Biochemist: The target is a toxin from Alphaproteobacteria, possibly one domain of it: MKALSFSPRAEADIDGIWDYSAENWGPDQADRYTDEIRDACHALASGGKQGRVTNVRPGYRKCPTGSHVIYFRDRGDWLEIIRVLHTAQDAERHL

The starting antibody Fv, numbered sequentially along each chain, is: VH: QVQLVQSGAEVKKPGASVKVSCKAFGYRFWLYVIHWVRQAPGQGLEWVGWIDALTGKTNYAQKFQGRVTMTRDTSISTAYMELSRLRSDDTAVYYCARSKNPRSPFDIWGQGTMVTVSS VL: DIQMTQSPSSVSASVGDRVTIACRASESIDDDLNWYQQRPGKAPQLLIYAADELQSGVPSRFSGSGSGTDFTLTINSLQPEDFATYYCQQSYTTSSTFGGGTKLEIK

Backbone model:
């Protein structure tokens, strides 16, 4: 089990996902959806999910969850969550 | 407004335990690490340990190993520090503070909780 | 554990003075040194991080410098609200440590 770190942009991504979800489907649904993202991050830290190498950046891996993709890298002592982008977003432009 | 709000003052006898709470407001609790820092009357700051709010992973200062337990409940955005087998020299103000990761500065602090241990 | 030594333990100064506070680490911590201000009866507040970066909202009269083992906090043109105790802290390891503090008293 590794500790997690969320980049400032990943934090903004997650907050924006909550805001959008709450505005469109209410705060209970926004909580449930961001809990899915949280649980996916936890699984990456524990080794329950491994993700896949991405060709966008060397050393980056990705893990889909819902309509989003978690981009992360292994920093040795902890796992760093870089971005949480919608599946329709161009990762090259946003990473 | 981003803030950490701690539970109220405690008075304990030697040998007892105390559990201090730290509730987060205005930010997504599970994205951050919570540190605990204490300050005996008239003394400096002493780091006690941290808990990763998402994973529950902890790291304690050697001095407190075996006596401190840090936990959290993400559903209510609250971290806890429990200190057991209290001694008079555990009398201090106990602060919680957040950081982005275990090696980041502490950007937001709770107001502190006075714990008095006296016979 | 990395030990952090602050000096002086206390200093008295007048409004408008320049004050310098020193912090020394027992081994190199690169620039992973933070400064906190604690006003009487209040919680500490982050002042400077990464040795020389001002936290948002901190007045520009505060500055930090140093790397490796020797660090300084400087307050230019001391103001009455700067009466406080100042702590350095290493965040180079996951087991953080604080210096002993420097109490700044305003004459």
């Amino acid at each position: 089990m590794k500790a997690l770190s969320f980049s400032p942009r990943a934090e903004a991504d997650i907050d924006g996902i909550w805001d959008y979800s709450a505005e469109n489907w209410g705060p209970d649904q926004a909580d449930r959806y961001t809990d899915e993202i949280r649980d996916a991050c936890h699984a990456l830290a524990s080794g329950g999910k491994q993700g896949r190498v991405t060709n966008v950046r060397p050393g980056y891996r990705k893990c889909p969850t819902g309509s989003h993709v978690i981009y992360f890298r292994d920093r040795g002592d902890w796992l760093e969550i870089i971005r949480v982008l919608h599946t329709a977003q161009d990762a090259e432009r946003h990473l | 407004q981003v803030q950490l709000v701690q539970s109220g003052a405690e008075v304990k006898k030697p040998g007892a335990s105390v559990k201090v709470s730290c509730k987060a407001f205005g930010y997504r609790f599970w994205l951050y690490v919570i540190h605990w820092v204490r300050q005996a009357p008239g003394q400096g700051l002493e780091w006690v340990g941290w808990i990763d709010a998402l994973t529950g992973k902890t790291n304690y200062a050697q001095k407190f190993q075996g006596r401190v337990t840090m936990t959290r409940d993400t559903s209510i955005s609250t971290a806890y520090m429990e200190l057991s087998r209290l001694r008079s020299d555990d009398t201090a103000v106990y602060y919680c503070a957040r950081s982005k990761n275990p090696r980041s500065p502490f950007d937001i602090w709770g107001q502190g909780t006075m714990v008095t241990v006296s016979s | 554990d990395i030990q952090m030594t602050q000096s002086p333990s206390s200093v008295s100064a007048s409004v408008g003075d320049r004050v310098t506070i020193a912090c020394r680490a027992s081994e190199s911590i690169d620039d992973d040194l933070n400064w906190y201000q604690q006003r009487p009866g209040k919680a500490p507040q982050l002042l400077i991080y990464a040795a020389d970066e001002l936290q948002s909202g901190v007045p520009s009269r505060f500055s930090g410098s140093g790397s490796g083992t020797d660090f300084t906090l400087t307050i230019n043109s001391l103001q009455p609200e700067d009466f406080a105790t100042y702590y350095c802290q290493q965040s180079y390891t996951t087991s953080s440590t604080f210096g002993g503090g420097t109490k700044l008293e305003i004459k």

Structural biologist: Every structure and binding effect here is a computed prediction, not a measurement.

Biochemist: VH Leu54, in CDR-H2, rests against target Leu4, Phe6, Arg38 and His42. Does Leu54→Ile leave binding unchanged?

Structural biologist: Yes, predicted binding is about the same, so the parent sequence stays. Isoleucine meets the same residues, although VH Thr55 loses target His42. The similar size and hydrophobicity probably explain the tolerance.

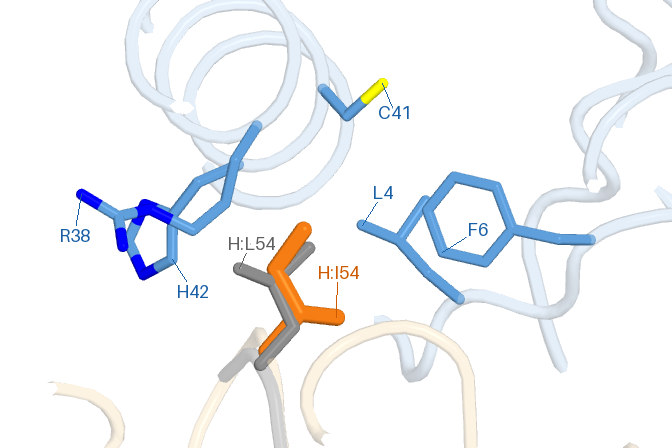
VH Leu54→Ile, with the old side chain gray, the new one orange, and target Leu4, Phe6, Arg38 and His42 blue. These views use one predicted model apiece and draw its polar contacts as dashes; the discussion ignores those that don't recur across predictions.

Biochemist: VH Lys100, in CDR-H3, forms a salt bridge with target Glu11 and a hydrogen bond to the target Phe6 backbone. Does Lys100→Arg favor or disfavor binding?

Structural biologist: It strongly favors predicted binding, and this variant becomes the parent sequence. Arginine keeps the salt bridge, loses the hydrogen bond and reaches target Pro8, while VH Arg28 leaves target Trp18. Its longer side chain may combine charge pairing and packing better.

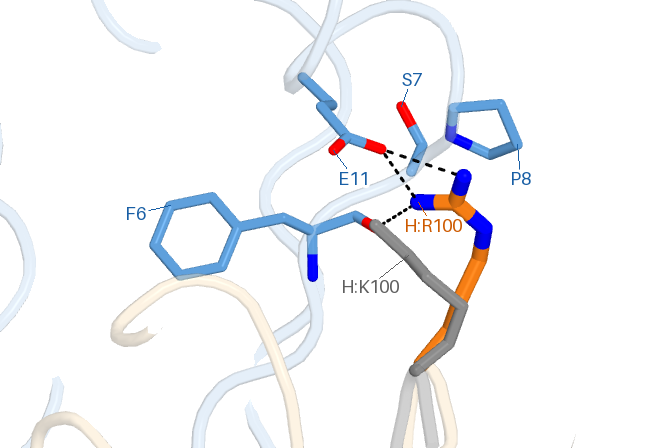
VH Lys100→Arg beside target Phe6, Pro8 and Glu11.

Biochemist: VH Arg100 now engages target Pro8 and Glu11. Does Arg100→Met damage binding?

Structural biologist: It does; modeled binding suffers, so arginine stays. Methionine touches target Ser7 and Pro8 but cannot form the salt bridge, suggesting that the charge matters.

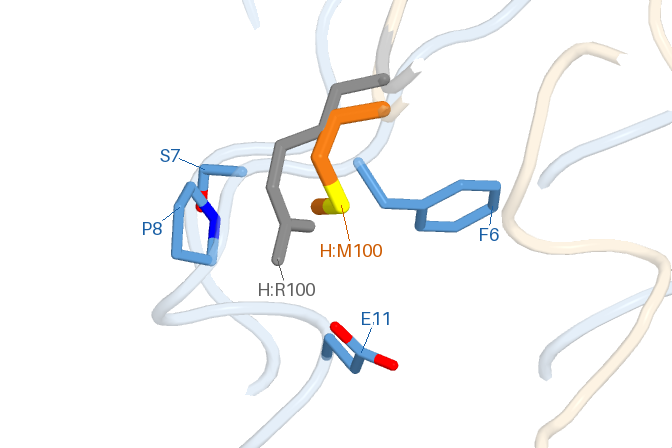
VH Arg100→Met beside target Ser7, Pro8 and Glu11.

Biochemist: VH Asp52, in CDR-H2, touches target Ala3 and hydrogen-bonds to the target Leu4 backbone. How does Asp52→Met alter the interaction?

Structural biologist: It leaves the predicted strength essentially unaltered and is not kept. Methionine lies against both residues, perhaps offsetting the lost hydrogen bond. VH Leu54 gains target Cys41 and VL Thr94 gains target Trp78, but VH Trp50 loses target Ala3, and VH Leu54 and Thr55 lose target Leu4.

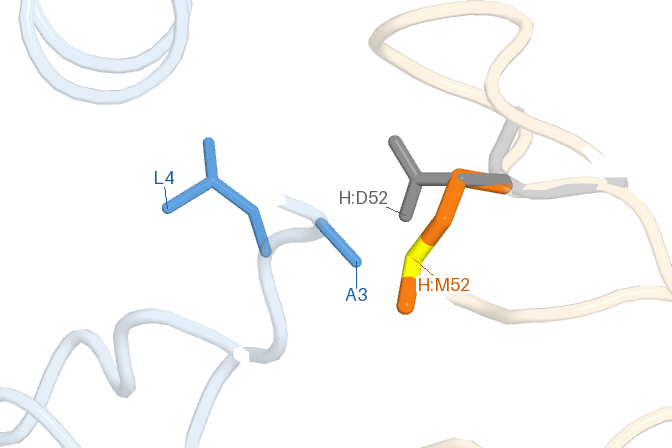
VH Asp52→Met beside target Ala3 and Leu4.

Biochemist: VH Leu54 sits among target Leu4, Phe6, Arg38 and His42. Would Leu54→Trp make the binder better?

Structural biologist: Probably not; it looks far worse in the prediction, so leucine stays. No reliable binding arrangement emerges, but the indole may be too bulky for this site.

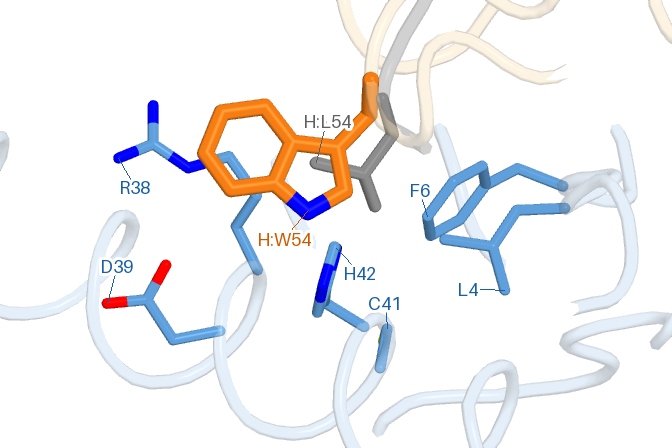
VH Leu54→Trp with target Leu4, Phe6, Arg38 and His42.

Biochemist: VH Trp30, in CDR-H1, lies against target Phe6, Ile14 and Arg38. Does Trp30→Arg leave binding unchanged?

Structural biologist: No, predicted binding drops sharply, and tryptophan stays. The variant cannot be placed with confidence. Plausibly, it sacrifices a broad nonpolar surface and brings a positive charge close to target Arg38.

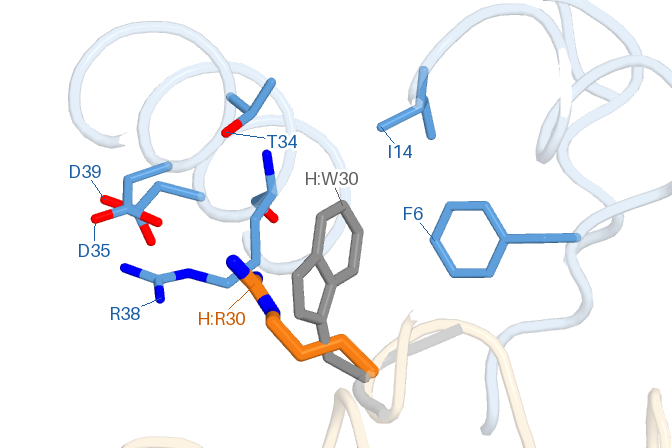
VH Trp30→Arg, laid onto the parent's pose, with target Phe6, Ile14 and Arg38.

Biochemist: VH Asn101, in CDR-H3, contacts target Ser5 and Trp78. Does Asn101→Leu favor or disfavor binding?

Structural biologist: It heavily disfavors computed binding and is dropped. The complex is too uncertain to assign contacts, though a hydrophobic side chain may suit this spot poorly.

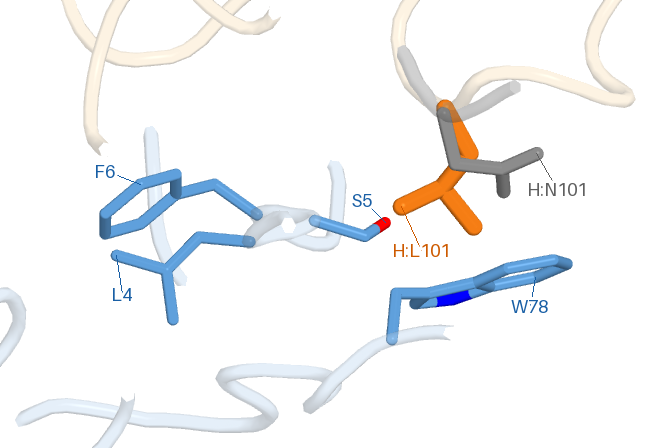
VH Asn101→Leu, laid onto the parent's pose, with target Ser5 and Trp78.

Biochemist: VH Thr55, in CDR-H2, touches target Met1 and Leu4. Does Thr55→Leu damage binding?

Structural biologist: It does; binding is expected to suffer, so threonine stays. Leucine adds target Ala3, His42 and Ala45, and VH Arg28 regains target Trp18. However, VH Asp52, Leu54 and Lys57 lose target Ala3, Phe6 and Lys2, respectively. The larger side chain may make its contacts at its neighbors' expense.

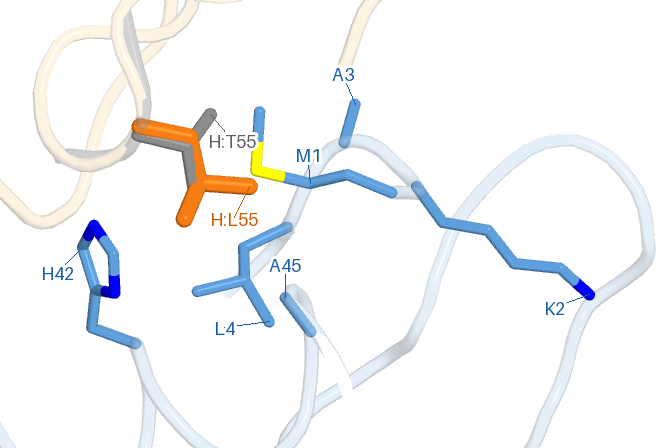
VH Thr55→Leu among target Met1, Ala3, Leu4, His42 and Ala45.

Biochemist: Back at VH Asn101, next to target Ser5 and Trp78, how does Asn101→Val alter the interaction?

Structural biologist: The predicted interaction is greatly diminished, and asparagine stays. Again there is no dependable pose. Since valine is smaller than leucine, lost polarity seems a likelier cause than bulk.

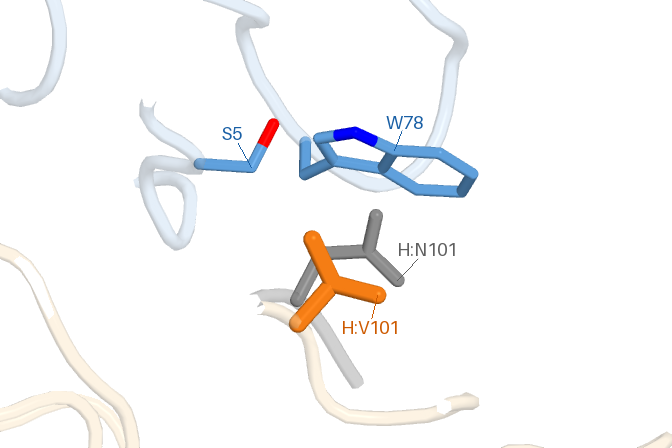
VH Asn101→Val with target Ser5 and Trp78.

Biochemist: VH Lys57, in CDR-H2, runs alongside target Lys2 and Ala3. Would Lys57→Val make the binder better?

Structural biologist: Probably, yes; it is predicted to be far better and becomes the parent sequence. Valine nestles against target Met1 and Ala3, while VH Asn101 loses target Ser5. The substitution likely adds nonpolar packing and relieves repulsion from target Lys2.

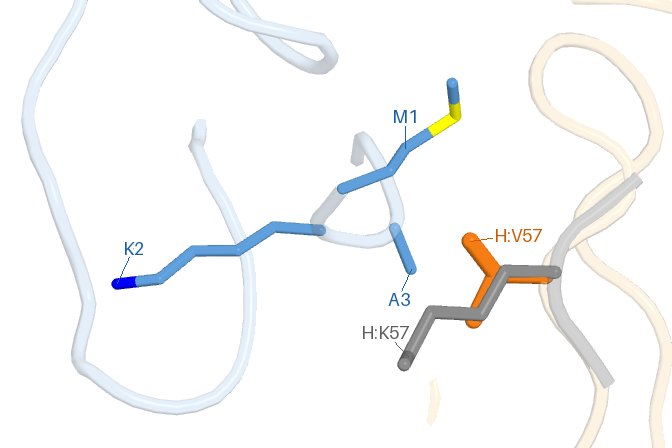
VH Lys57→Val beside target Met1, Lys2 and Ala3.

Biochemist: VH Thr55 still meets target Met1 and Leu4. Does Thr55→Asn leave binding unchanged?

Structural biologist: No, modeled binding goes down, so threonine remains. Asparagine keeps target Met1 and hydrogen-bonds to the target Lys2 backbone but loses target Leu4, while VH Arg28 regains target Trp18. With leucine also worse, threonine's compact, branched shape may fit this loop better.

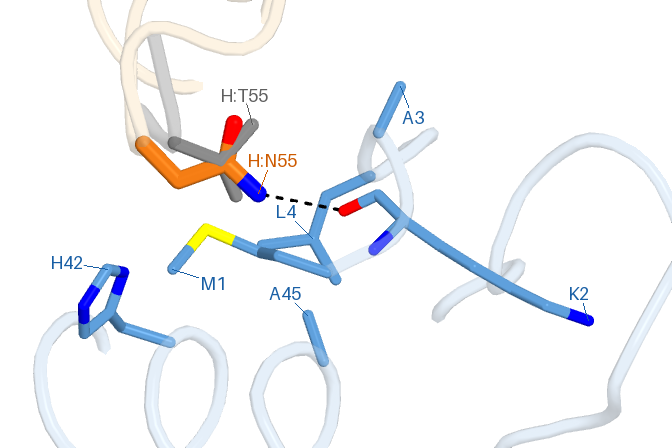
VH Thr55→Asn beside target Met1, Lys2 and Leu4.

Biochemist: VH Val33, in CDR-H1, has no consistent contact with the target. Does Val33→Phe favor or disfavor binding?

Structural biologist: It favors predicted binding and joins the parent sequence. The ring reaches target Ala3, Leu4 and Ser5, probably filling space that valine leaves empty. VH Leu54 also gains target Cys41, while VH Thr55 loses target Leu4.

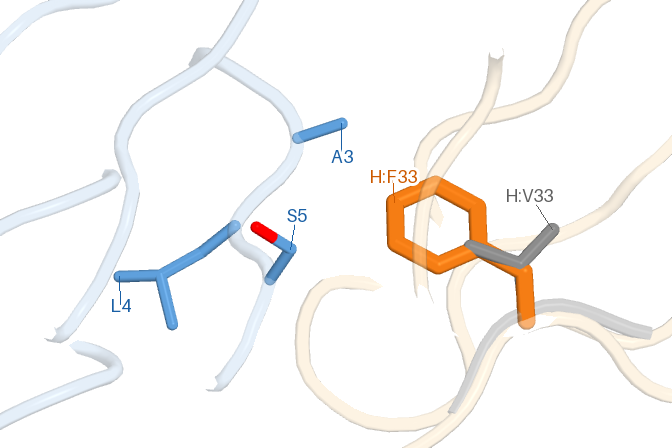
VH Val33→Phe beside target Ala3, Leu4 and Ser5.

Biochemist: VH Asn101 now touches only target Trp78. Does Asn101→His damage binding?

Structural biologist: It doesn't; computed binding is stable, and the parent sequence stands. Histidine keeps that contact, consistent with room for a larger side chain that is still polar.

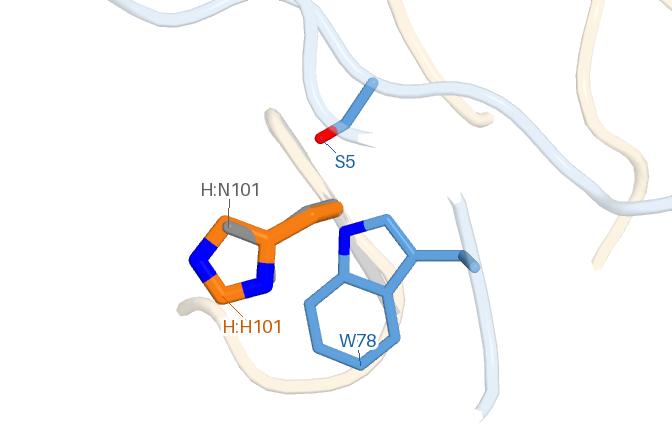
VH Asn101→His with target Ser5 and Trp78.

Biochemist: Given that same contact with target Trp78, how does VH Asn101→Ser alter the interaction?

Structural biologist: It leaves predicted binding about the same, so asparagine stays. Serine also meets target Trp78, though VH Leu54 loses target Leu4. Polarity seems to matter more than size here, although the leucine and valine variants come from an earlier parent sequence.

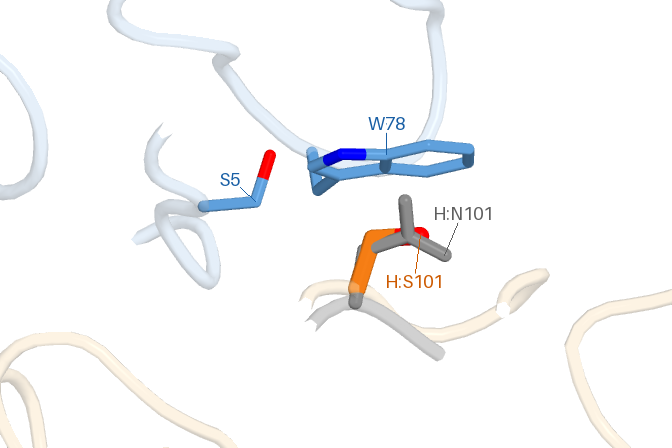
VH Asn101→Ser with target Ser5 and Trp78.

Biochemist: VH Trp50, in CDR-H2, leans on target Ala3. Would Trp50→Leu make the binder better?

Structural biologist: Probably not; modeled binding looks unchanged, and tryptophan stays. Leucine makes no lasting target contact, which suggests that the ring's contact contributes little.

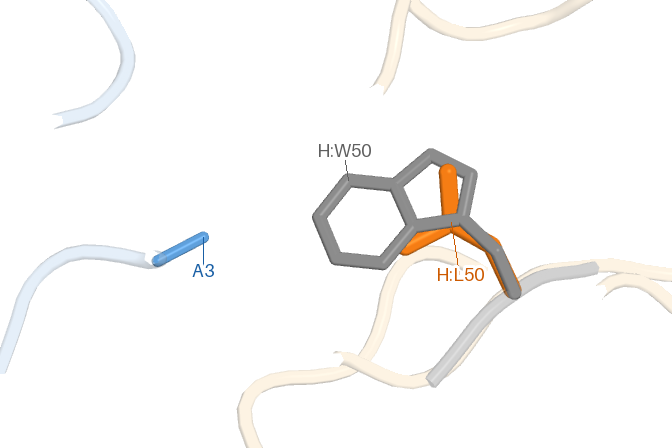
VH Trp50→Leu with target Ala3.

Biochemist: VH Asp52 still touches target Ala3 and hydrogen-bonds to the target Leu4 backbone. Does Asp52→Ala leave binding unchanged?

Structural biologist: Yes, it is about unchanged in the prediction, and aspartate stays. Alanine keeps target Ala3 without the hydrogen bond, while VH Val57 gains target Lys2 and VH Leu54 loses target Leu4. As with methionine, that bond appears dispensable.

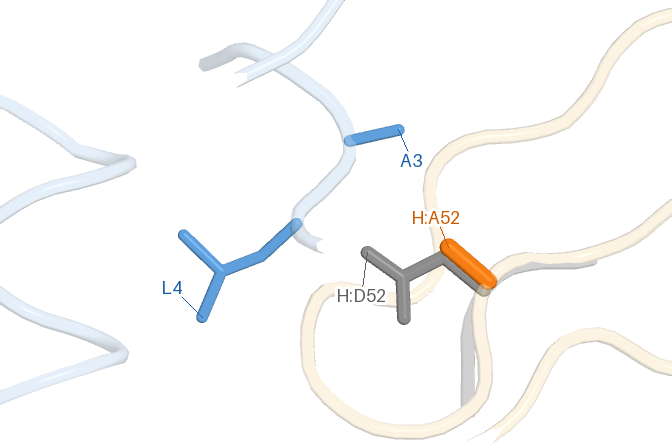
VH Asp52→Ala beside target Ala3 and Leu4.

Biochemist: VH Leu54 now contacts target Leu4, Phe6, Arg38, Cys41 and His42. In this parent sequence, does Leu54→Trp favor or disfavor binding?

Structural biologist: It strongly disfavors predicted binding, so leucine stays. Tryptophan touches target Arg38 and His42, hydrogen-bonding to the latter, but loses target Leu4, Phe6 and Cys41. It probably cannot enter the recess that accepts leucine or isoleucine.

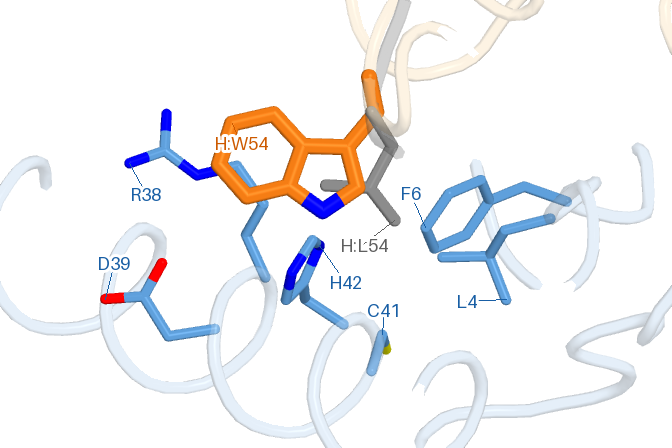
VH Leu54→Trp with target Leu4, Phe6, Arg38, Cys41 and His42.

Biochemist: Which variant ranks highest overall?

Structural biologist: VH Val33→Phe/Lys57→Val/Lys100→Arg, which has a confidently modeled interface and is predicted to bind far better than the start. Its sequence is: VH: QVQLVQSGAEVKKPGASVKVSCKAFGYRFWLYFIHWVRQAPGQGLEWVGWIDALTGVTNYAQKFQGRVTMTRDTSISTAYMELSRLRSDDTAVYYCARSRNPRSPFDIWGQGTMVTVSS VL: DIQMTQSPSSVSASVGDRVTIACRASESIDDDLNWYQQRPGKAPQLLIYAADELQSGVPSRFSGSGSGTDFTLTINSLQPEDFATYYCQQSYTTSSTFGGGTKLEIK

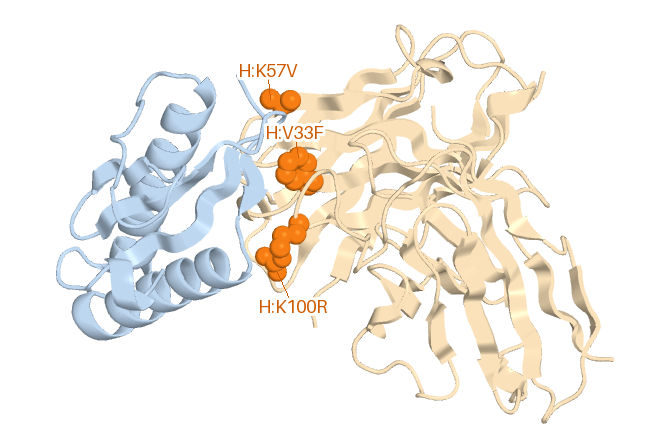
The whole final complex, with the target pale blue, the binder pale orange and the side chains that differ from the start as orange spheres.

Biochemist: What does this target want from a binder?

Structural biologist: The predictions favor nonpolar packing along the target's first residues, from an aromatic ring at VH 33 and valine at VH 57. They favor a positive charge at VH 100, preferably arginine, facing target Glu11. Around target Phe6 and Arg38, they prefer tryptophan at VH 30 and leucine or isoleucine at VH 54. Threonine suits VH 55, and a polar residue suits VH 101 beside target Trp78, while VH 50 and 52 look more tolerant. VH Arg28 also pairs with target Asp15, and VH Tyr32 with target Glu11, but no variant tests them.

The predictions argue against arginine at VH 30, a bulky ring at VH 54, leucine or asparagine at VH 55, lysine at VH 57, loss of charge at VH 100 and aliphatic side chains at VH 101. They favor matching shape and charge over simply adding contacts or hydrogen bonds.